A nanobody against a Rothia tetratricopeptide repeat protein

The site on this tetratricopeptide repeat protein from Rothia is a largely helical surface where alanines, glycine and aromatic rings lie among charged and polar groups. A binder has to cover the greasy parts without leaving the polar ones stranded. Structures and binding outcomes here are all computed, with nothing measured.

Target sequence: MTEPNKPLEQMTAQERLDLGISYLGESRFDKAIGALSSIRREEADPETYAQAQLNLGAAYYAQSELDQSIEALSSIRREEADPETYADAQFNLGAAYAKSGKREQS

Starting nanobody: EVQLVESGGGLVRAGGSLRLSCAASLRTSSDTTIIVGWFRQDPGKEREFVAAIILDSGSTSYPDSVKGRFTISKDNARNAVYLQMNNLKPEDTAVYYCAVKVFDERGGPLKAYWGQGTQVTVSS

Backbone model:
Amino acid sequence: MTEPNKPLEQMTAQERLDLGISYLGESRFDKAIGALSSIRREEADPETYAQAQLNLGAAYYAQSELDQSIEALSSIRREEADPETYADAQFNLGAAYAKSGKREQS
Amino acid sequence: EVQLVESGGGLVRAGGSLRLSCAASLRTSSDTTIIVGWFRQDPGKEREFVAAIILDSGSTSYPDSVKGRFTISKDNARNAVYLQMNNLKPEDTAVYYCAVKVFDERGGPLKAYWGQGTQVTVSS
């Protein structure tokens, strides 16, 4: 079980991302959302932010918070993300739309 | 462990049809959700989402670029997922990839598994 040794505000963006991913692996979705949502676009390098939004979308998806999942995944800009991260985001976005019954915008 | 085998690509004239197949070998528990997707990629461009299906519910999703022309479906007897592509256009020319994401409701997001791709070429 993941137990951080310091509060979030003392962590780097990468440390918060790693923590959020660890929480996701343990199905601790509320904690994952807390860590991942604390990462701001202007305070992280673009790929770290993209991965934060990718995993945040996954956490919301797991809780059936599909509108919030779609919002997080849709915020990932192609120019900010590594190609693999962006492809994963598009896959997860398609899954969220399929589950919600909504259509992806063209 | 997941193995993905794509087939059904080829050369077709504009206006024609193709059906792609994705056969997946999956080992999952009853607590998992399996999502199958199709993506396509032109050389030098990033992969584009084409279709997704949640195997459990059969729910599907498509971008507007293929809406009404492409249909993703499943065949539980063959453990296969299909992409029926109708009214094909030259801009549909790409390598098409099958992808699988396994979501364990007790675990976090799972790694996507990608096939090797199958070429679809649409001539005018």

Numbering is sequential along each chain, not by an antibody scheme, and swaps are always in the binder. Initially, the binder's I35, F39, A99, K101 and A112 surround the target's F91, while its I54 and S61 cover the target's A98.

In the first round, for F103P in CDR3, the model expects binding to hold. The phenylalanine rests on the target's A62, whereas proline finds no lasting partner, and the binder's R106 loses its backbone hydrogen bond to the target's S27. These contacts seem dispensable, but the starting design stays.

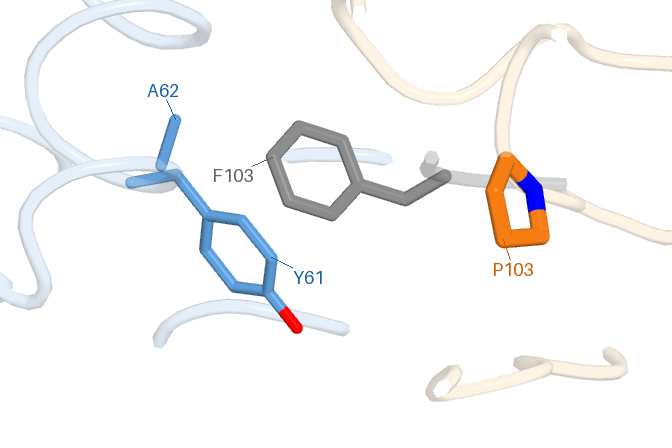
F103P near the target's Y61 and A62, with the old side chain gray, the new one orange and target residues blue. Only one of the repeated predictions is pictured each time, with dashes for its possible hydrogen bonds; the discussion ignores those that don't recur across predictions.

If T33E is introduced into CDR1, predicted binding improves greatly. Threonine has no stable contact, while the longer glutamate hydrogen-bonds to the target's Y61 and forms a salt bridge with its K99. The binder's K101 also gains a salt bridge to the target's D88, and its S61 loses a hydrogen bond to the target's G94 backbone. Which change matters most is unclear. This becomes the best design so far.

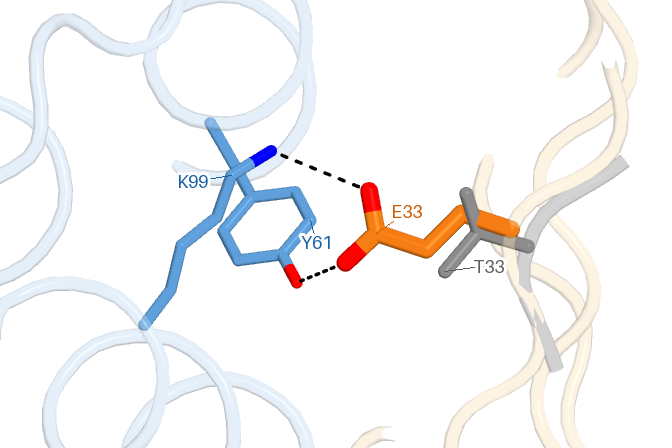
T33E with the target's Y61 and K99.

E33S/G37F, both in CDR1, is likely to be very detrimental to binding. The model cannot place this binder reliably. Serine probably falls short of the glutamate's partners, and a ring may not fit where glycine grazes the target's F91. Neither swap can be blamed alone, and both are dropped.

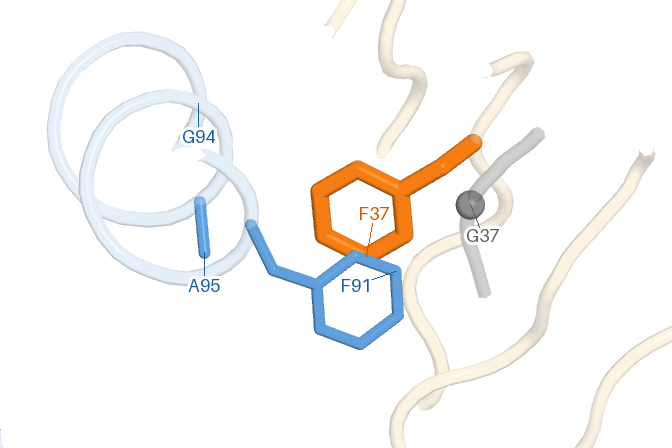
G37F with the target's F91, G94 and A95.

For I54F in CDR2, the model expects binding to fall sharply. Isoleucine lies against the target's A98 and K99, but with phenylalanine no trustworthy complex emerges. The rigid ring may be too bulky here, so isoleucine stays.

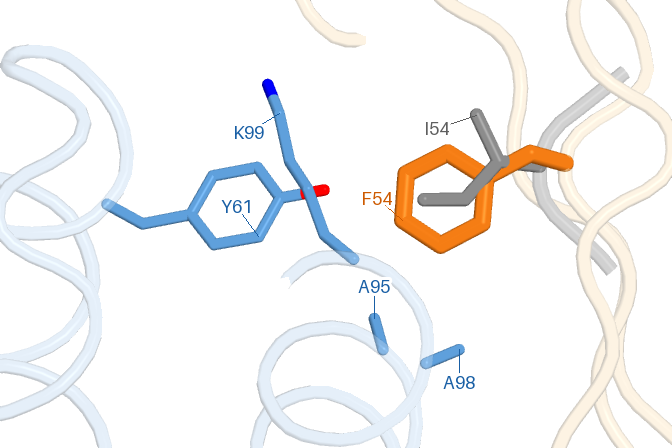
I54F with the target's Y61, A95, A98 and K99.

If I35K/S59L goes into CDR1 and CDR2, predicted binding becomes far weaker. Again the binding geometry is uncertain. I35 covers the target's F91 and A95, whereas S59 only brushes its A98. Putting charge on that nonpolar patch is a plausible cause, though the swaps are not separated. Neither is kept.

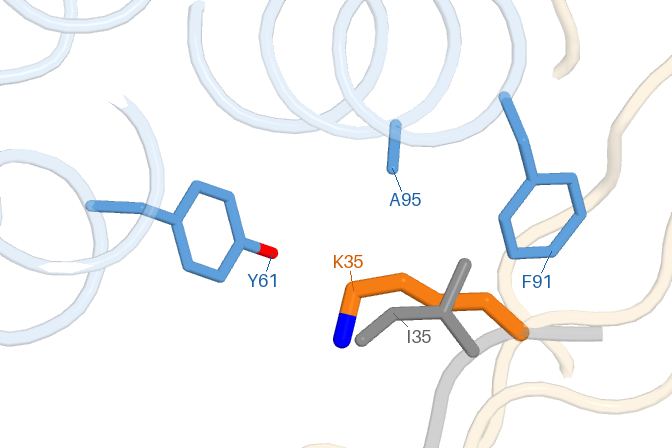
I35K with the target's Y61, F91 and A95.

E33D is likely to hurt binding relative to the best design so far. Aspartate keeps the bonds to the target's Y61 and K99, but the binder's S61 and A112 lose touch with the target's A98 and F91, even as its F39 gains the target's A87. The shorter side chain may pull the interface out of alignment. Glutamate stays.

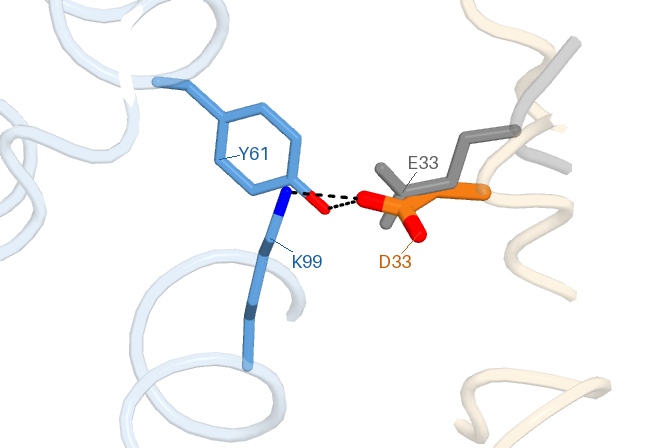
E33D with the target's Y61 and K99.

For G107T/G108A in CDR3, the model expects binding to rise. Threonine, like the glycine before it, only skims the target's S27, while alanine turns a glancing contact with the target's L24 into packing. The binder's D64 loses a hydrogen bond to the target's S106 backbone. Added nonpolar contact or a stiffer loop could explain the gain, which belongs to the pair. Both carry forward.

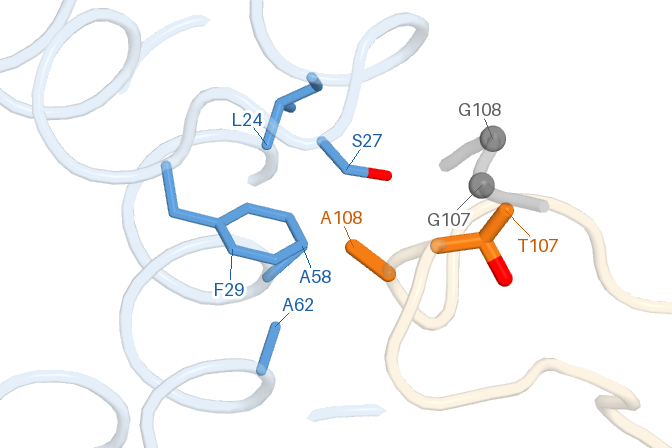
G107T/G108A with the target's L24, S27, F29, A58 and A62, the old binder overlaid on the new pose.

If I54S is introduced, predicted binding weakens greatly. Serine hardly reaches the target's A98 and gives up the packing against K99. The binder shifts, and despite some new packing, its E46 and K101 lose their salt bridges to the target's R78 and D88. With phenylalanine also disfavored, this spot seems to need a medium-sized aliphatic group. I54 is retained.

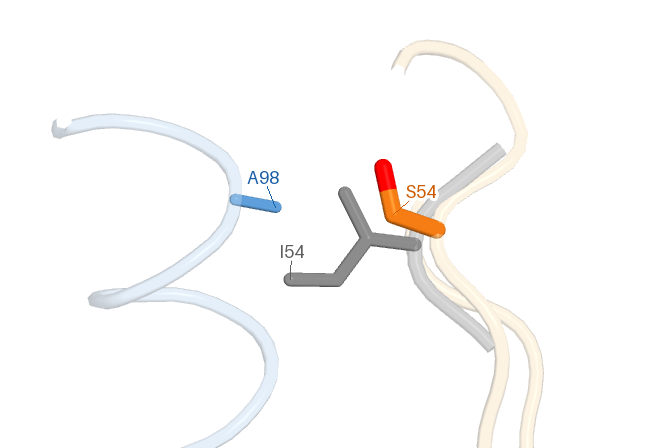
I54S with the target's A98, the old binder overlaid on the new pose.

G37K/L110Y, in CDR1 and CDR3, is likely to impair binding. Lysine trades glycine's faint contact with the target's F91 for salt bridges to its E84 and D88. Tyrosine grazes the target's N92, where leucine has no regular partner. The binder sits differently, so the new charge pairs may come at the cost of the original fit. Both swaps are dropped.

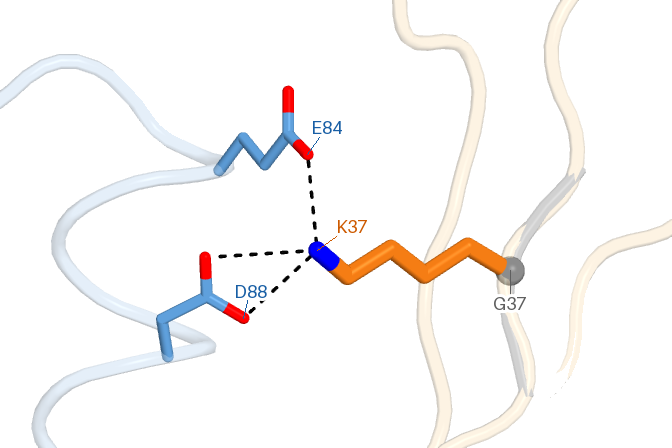
G37K with the target's E84 and D88, the old binder overlaid on the new pose.

For A112L in CDR3, the model expects stronger binding. Alanine touches the target's F91, and leucine extends that contact to D88. The framework's F39 and F49 also settle against the target's A87 and Q90, respectively. Leucine appears to fill spare room beside the aromatic ring, and it joins the best design so far.

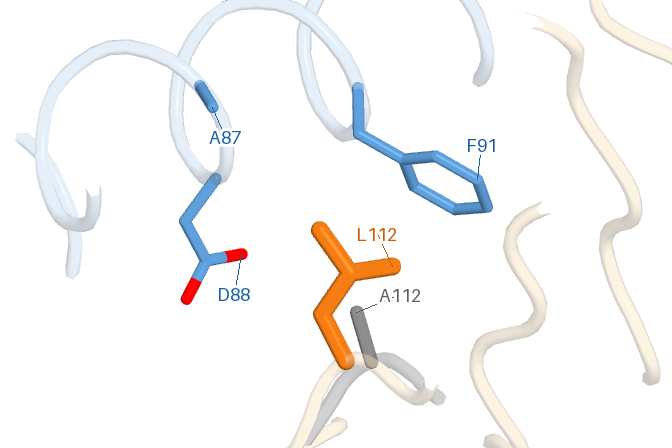
A112L with the target's A87, D88 and F91.

If K101M is introduced into CDR3, predicted binding drops steeply. Lysine lays its carbon chain along the target's F91, forms a salt bridge with D88 and hydrogen-bonds to N92. Methionine rests against F91 and N92 but makes neither polar bond. A new hydrogen bond from the binder's E105 backbone to the target's S27 apparently cannot compensate, and lysine stays.

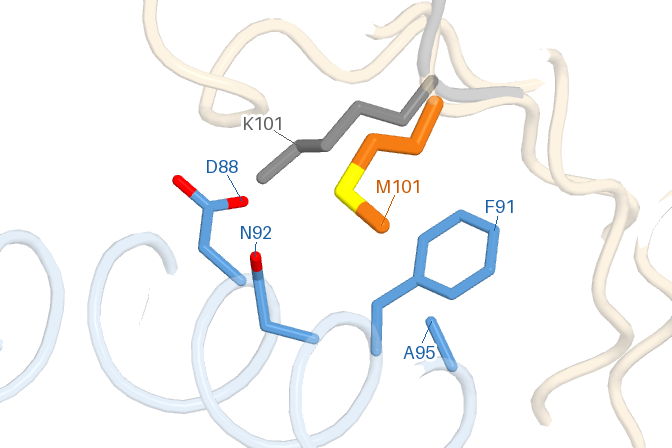
K101M with the target's D88, F91, N92 and A95.

L112F is likely to be very harmful to binding. Phenylalanine meets the same target residues, D88 and F91, but the binder's F39 and F49 lose the target's Q90, and its S61 slips from the target's Y97 to G94. The ring probably overfills a space that suits leucine, which is kept.

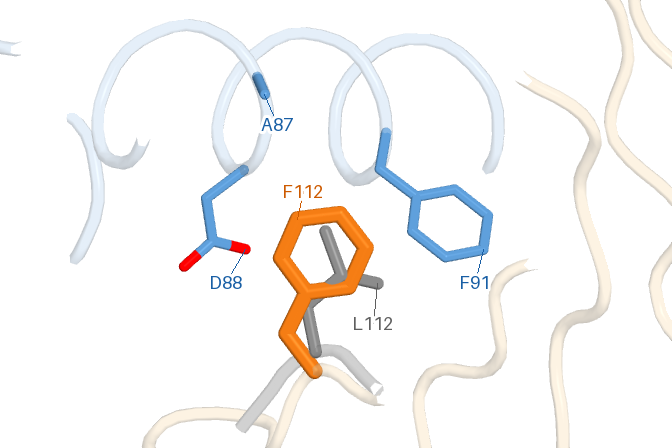
L112F with the target's A87, D88 and F91.

For K101R, the model expects binding to fall a long way. Arginine preserves lysine's contacts with the target's D88, F91 and N92, yet the binder's S61 and W114 lose the target's Y97 and A87. Its broad guanidinium group may disturb the surrounding fit. Together with methionine, this suggests that both charge and slenderness matter, and K101 remains.

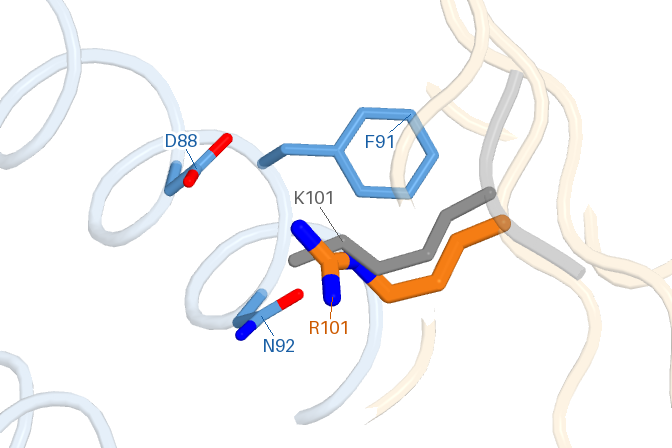
K101R with the target's D88, F91 and N92.

If V36M/L55W is introduced into CDR1 and CDR2, predicted binding weakens. Position 36 only brushes the target's F91 before and after, and position 55 stays without a lasting partner. The binder's A108 gains a backbone hydrogen bond to the target's L24, but its F39 and S61 lose the target's Q90 and Y97. The effect seems indirect, and neither swap is kept.

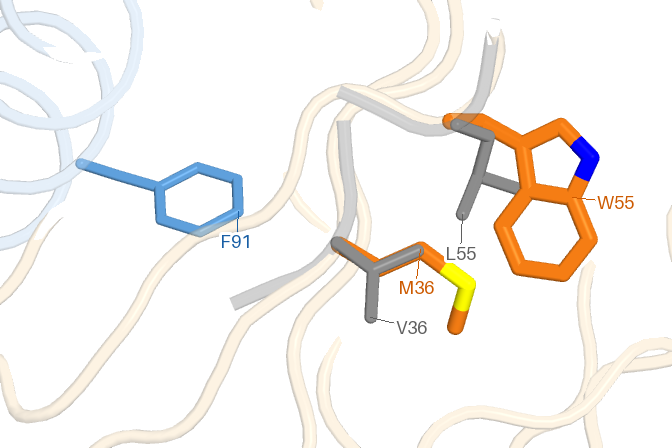
V36M/L55W with the target's F91.

E33R is likely to benefit binding. Arginine gives up glutamate's bonds to the target's Y61 and K99 and makes no persistent contact of its own, so the contacts do not explain the gain. They do suggest that the salt bridge is not essential. R33 carries forward.

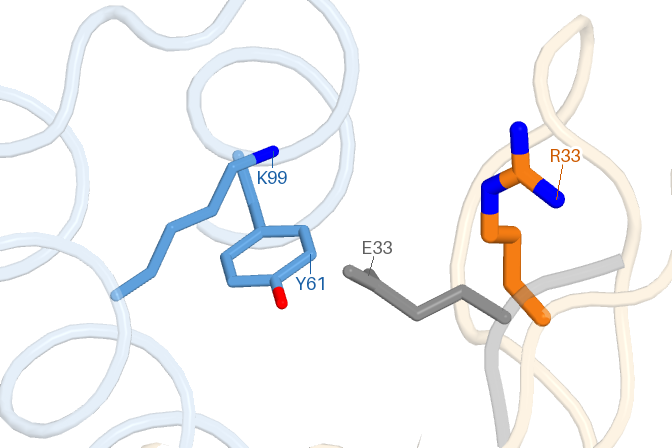
E33R with the target's Y61 and K99.

For T60Y/F103Y, in CDR2 and CDR3, the model expects binding to stay about the same. Position 60 skims the target's A98 either way, position 103 loosens its contact with the target's Y61, and the binder's F39 loses the target's Q90. The tyrosines appear to add little and are left out.

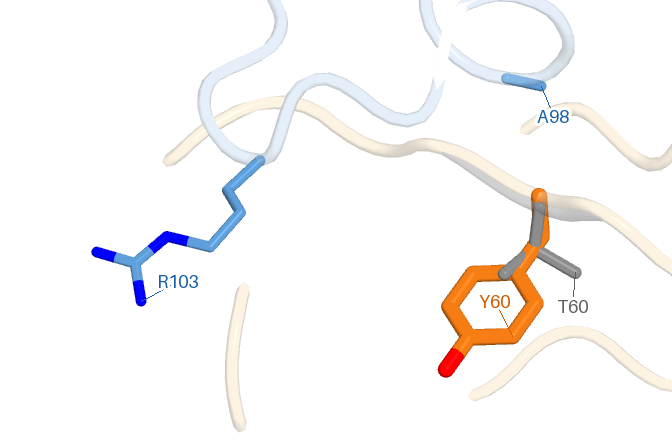
T60Y with the target's A98 and R103.

The best design overall carries T33R/G107T/G108A/A112L. Its interface is modelled with confidence, and it is predicted to bind far better than the start.

Final nanobody: EVQLVESGGGLVRAGGSLRLSCAASLRTSSDTRIIVGWFRQDPGKEREFVAAIILDSGSTSYPDSVKGRFTISKDNARNAVYLQMNNLKPEDTAVYYCAVKVFDERTAPLKLYWGQGTQVTVSS

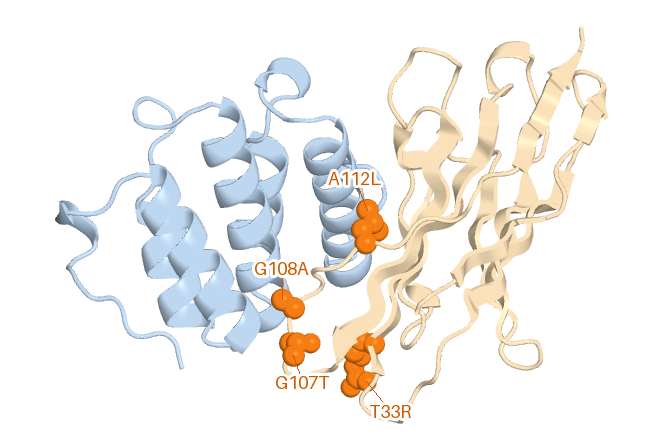
The final complex, with the target pale blue, the binder pale orange and side chains that differ from the start as orange spheres.

The predictions favor a binder that closely surrounds the target's F91, using nonpolar I35, F39 and A99, a leucine at 112, and a lysine at 101 that also reaches the target's D88 and N92. They favor a medium aliphatic side chain at 54 against the target's A98 and K99, and the T107/A108 pair near its L24. The best models keep the binder's F39 and F49 against the target's Q90, and its S61 against the target's Y97. Position 33 does best with a long side chain of either charge, for unclear reasons, while 103 is tolerant.

The swaps to avoid, by these predictions, are phenylalanine at 54 or 112, serine at 54, and methionine or arginine at 101. Charge at 35 and bulk at 37 are also suspect, though seen only in paired swaps. A salt bridge seems worth little here if the surrounding fit suffers.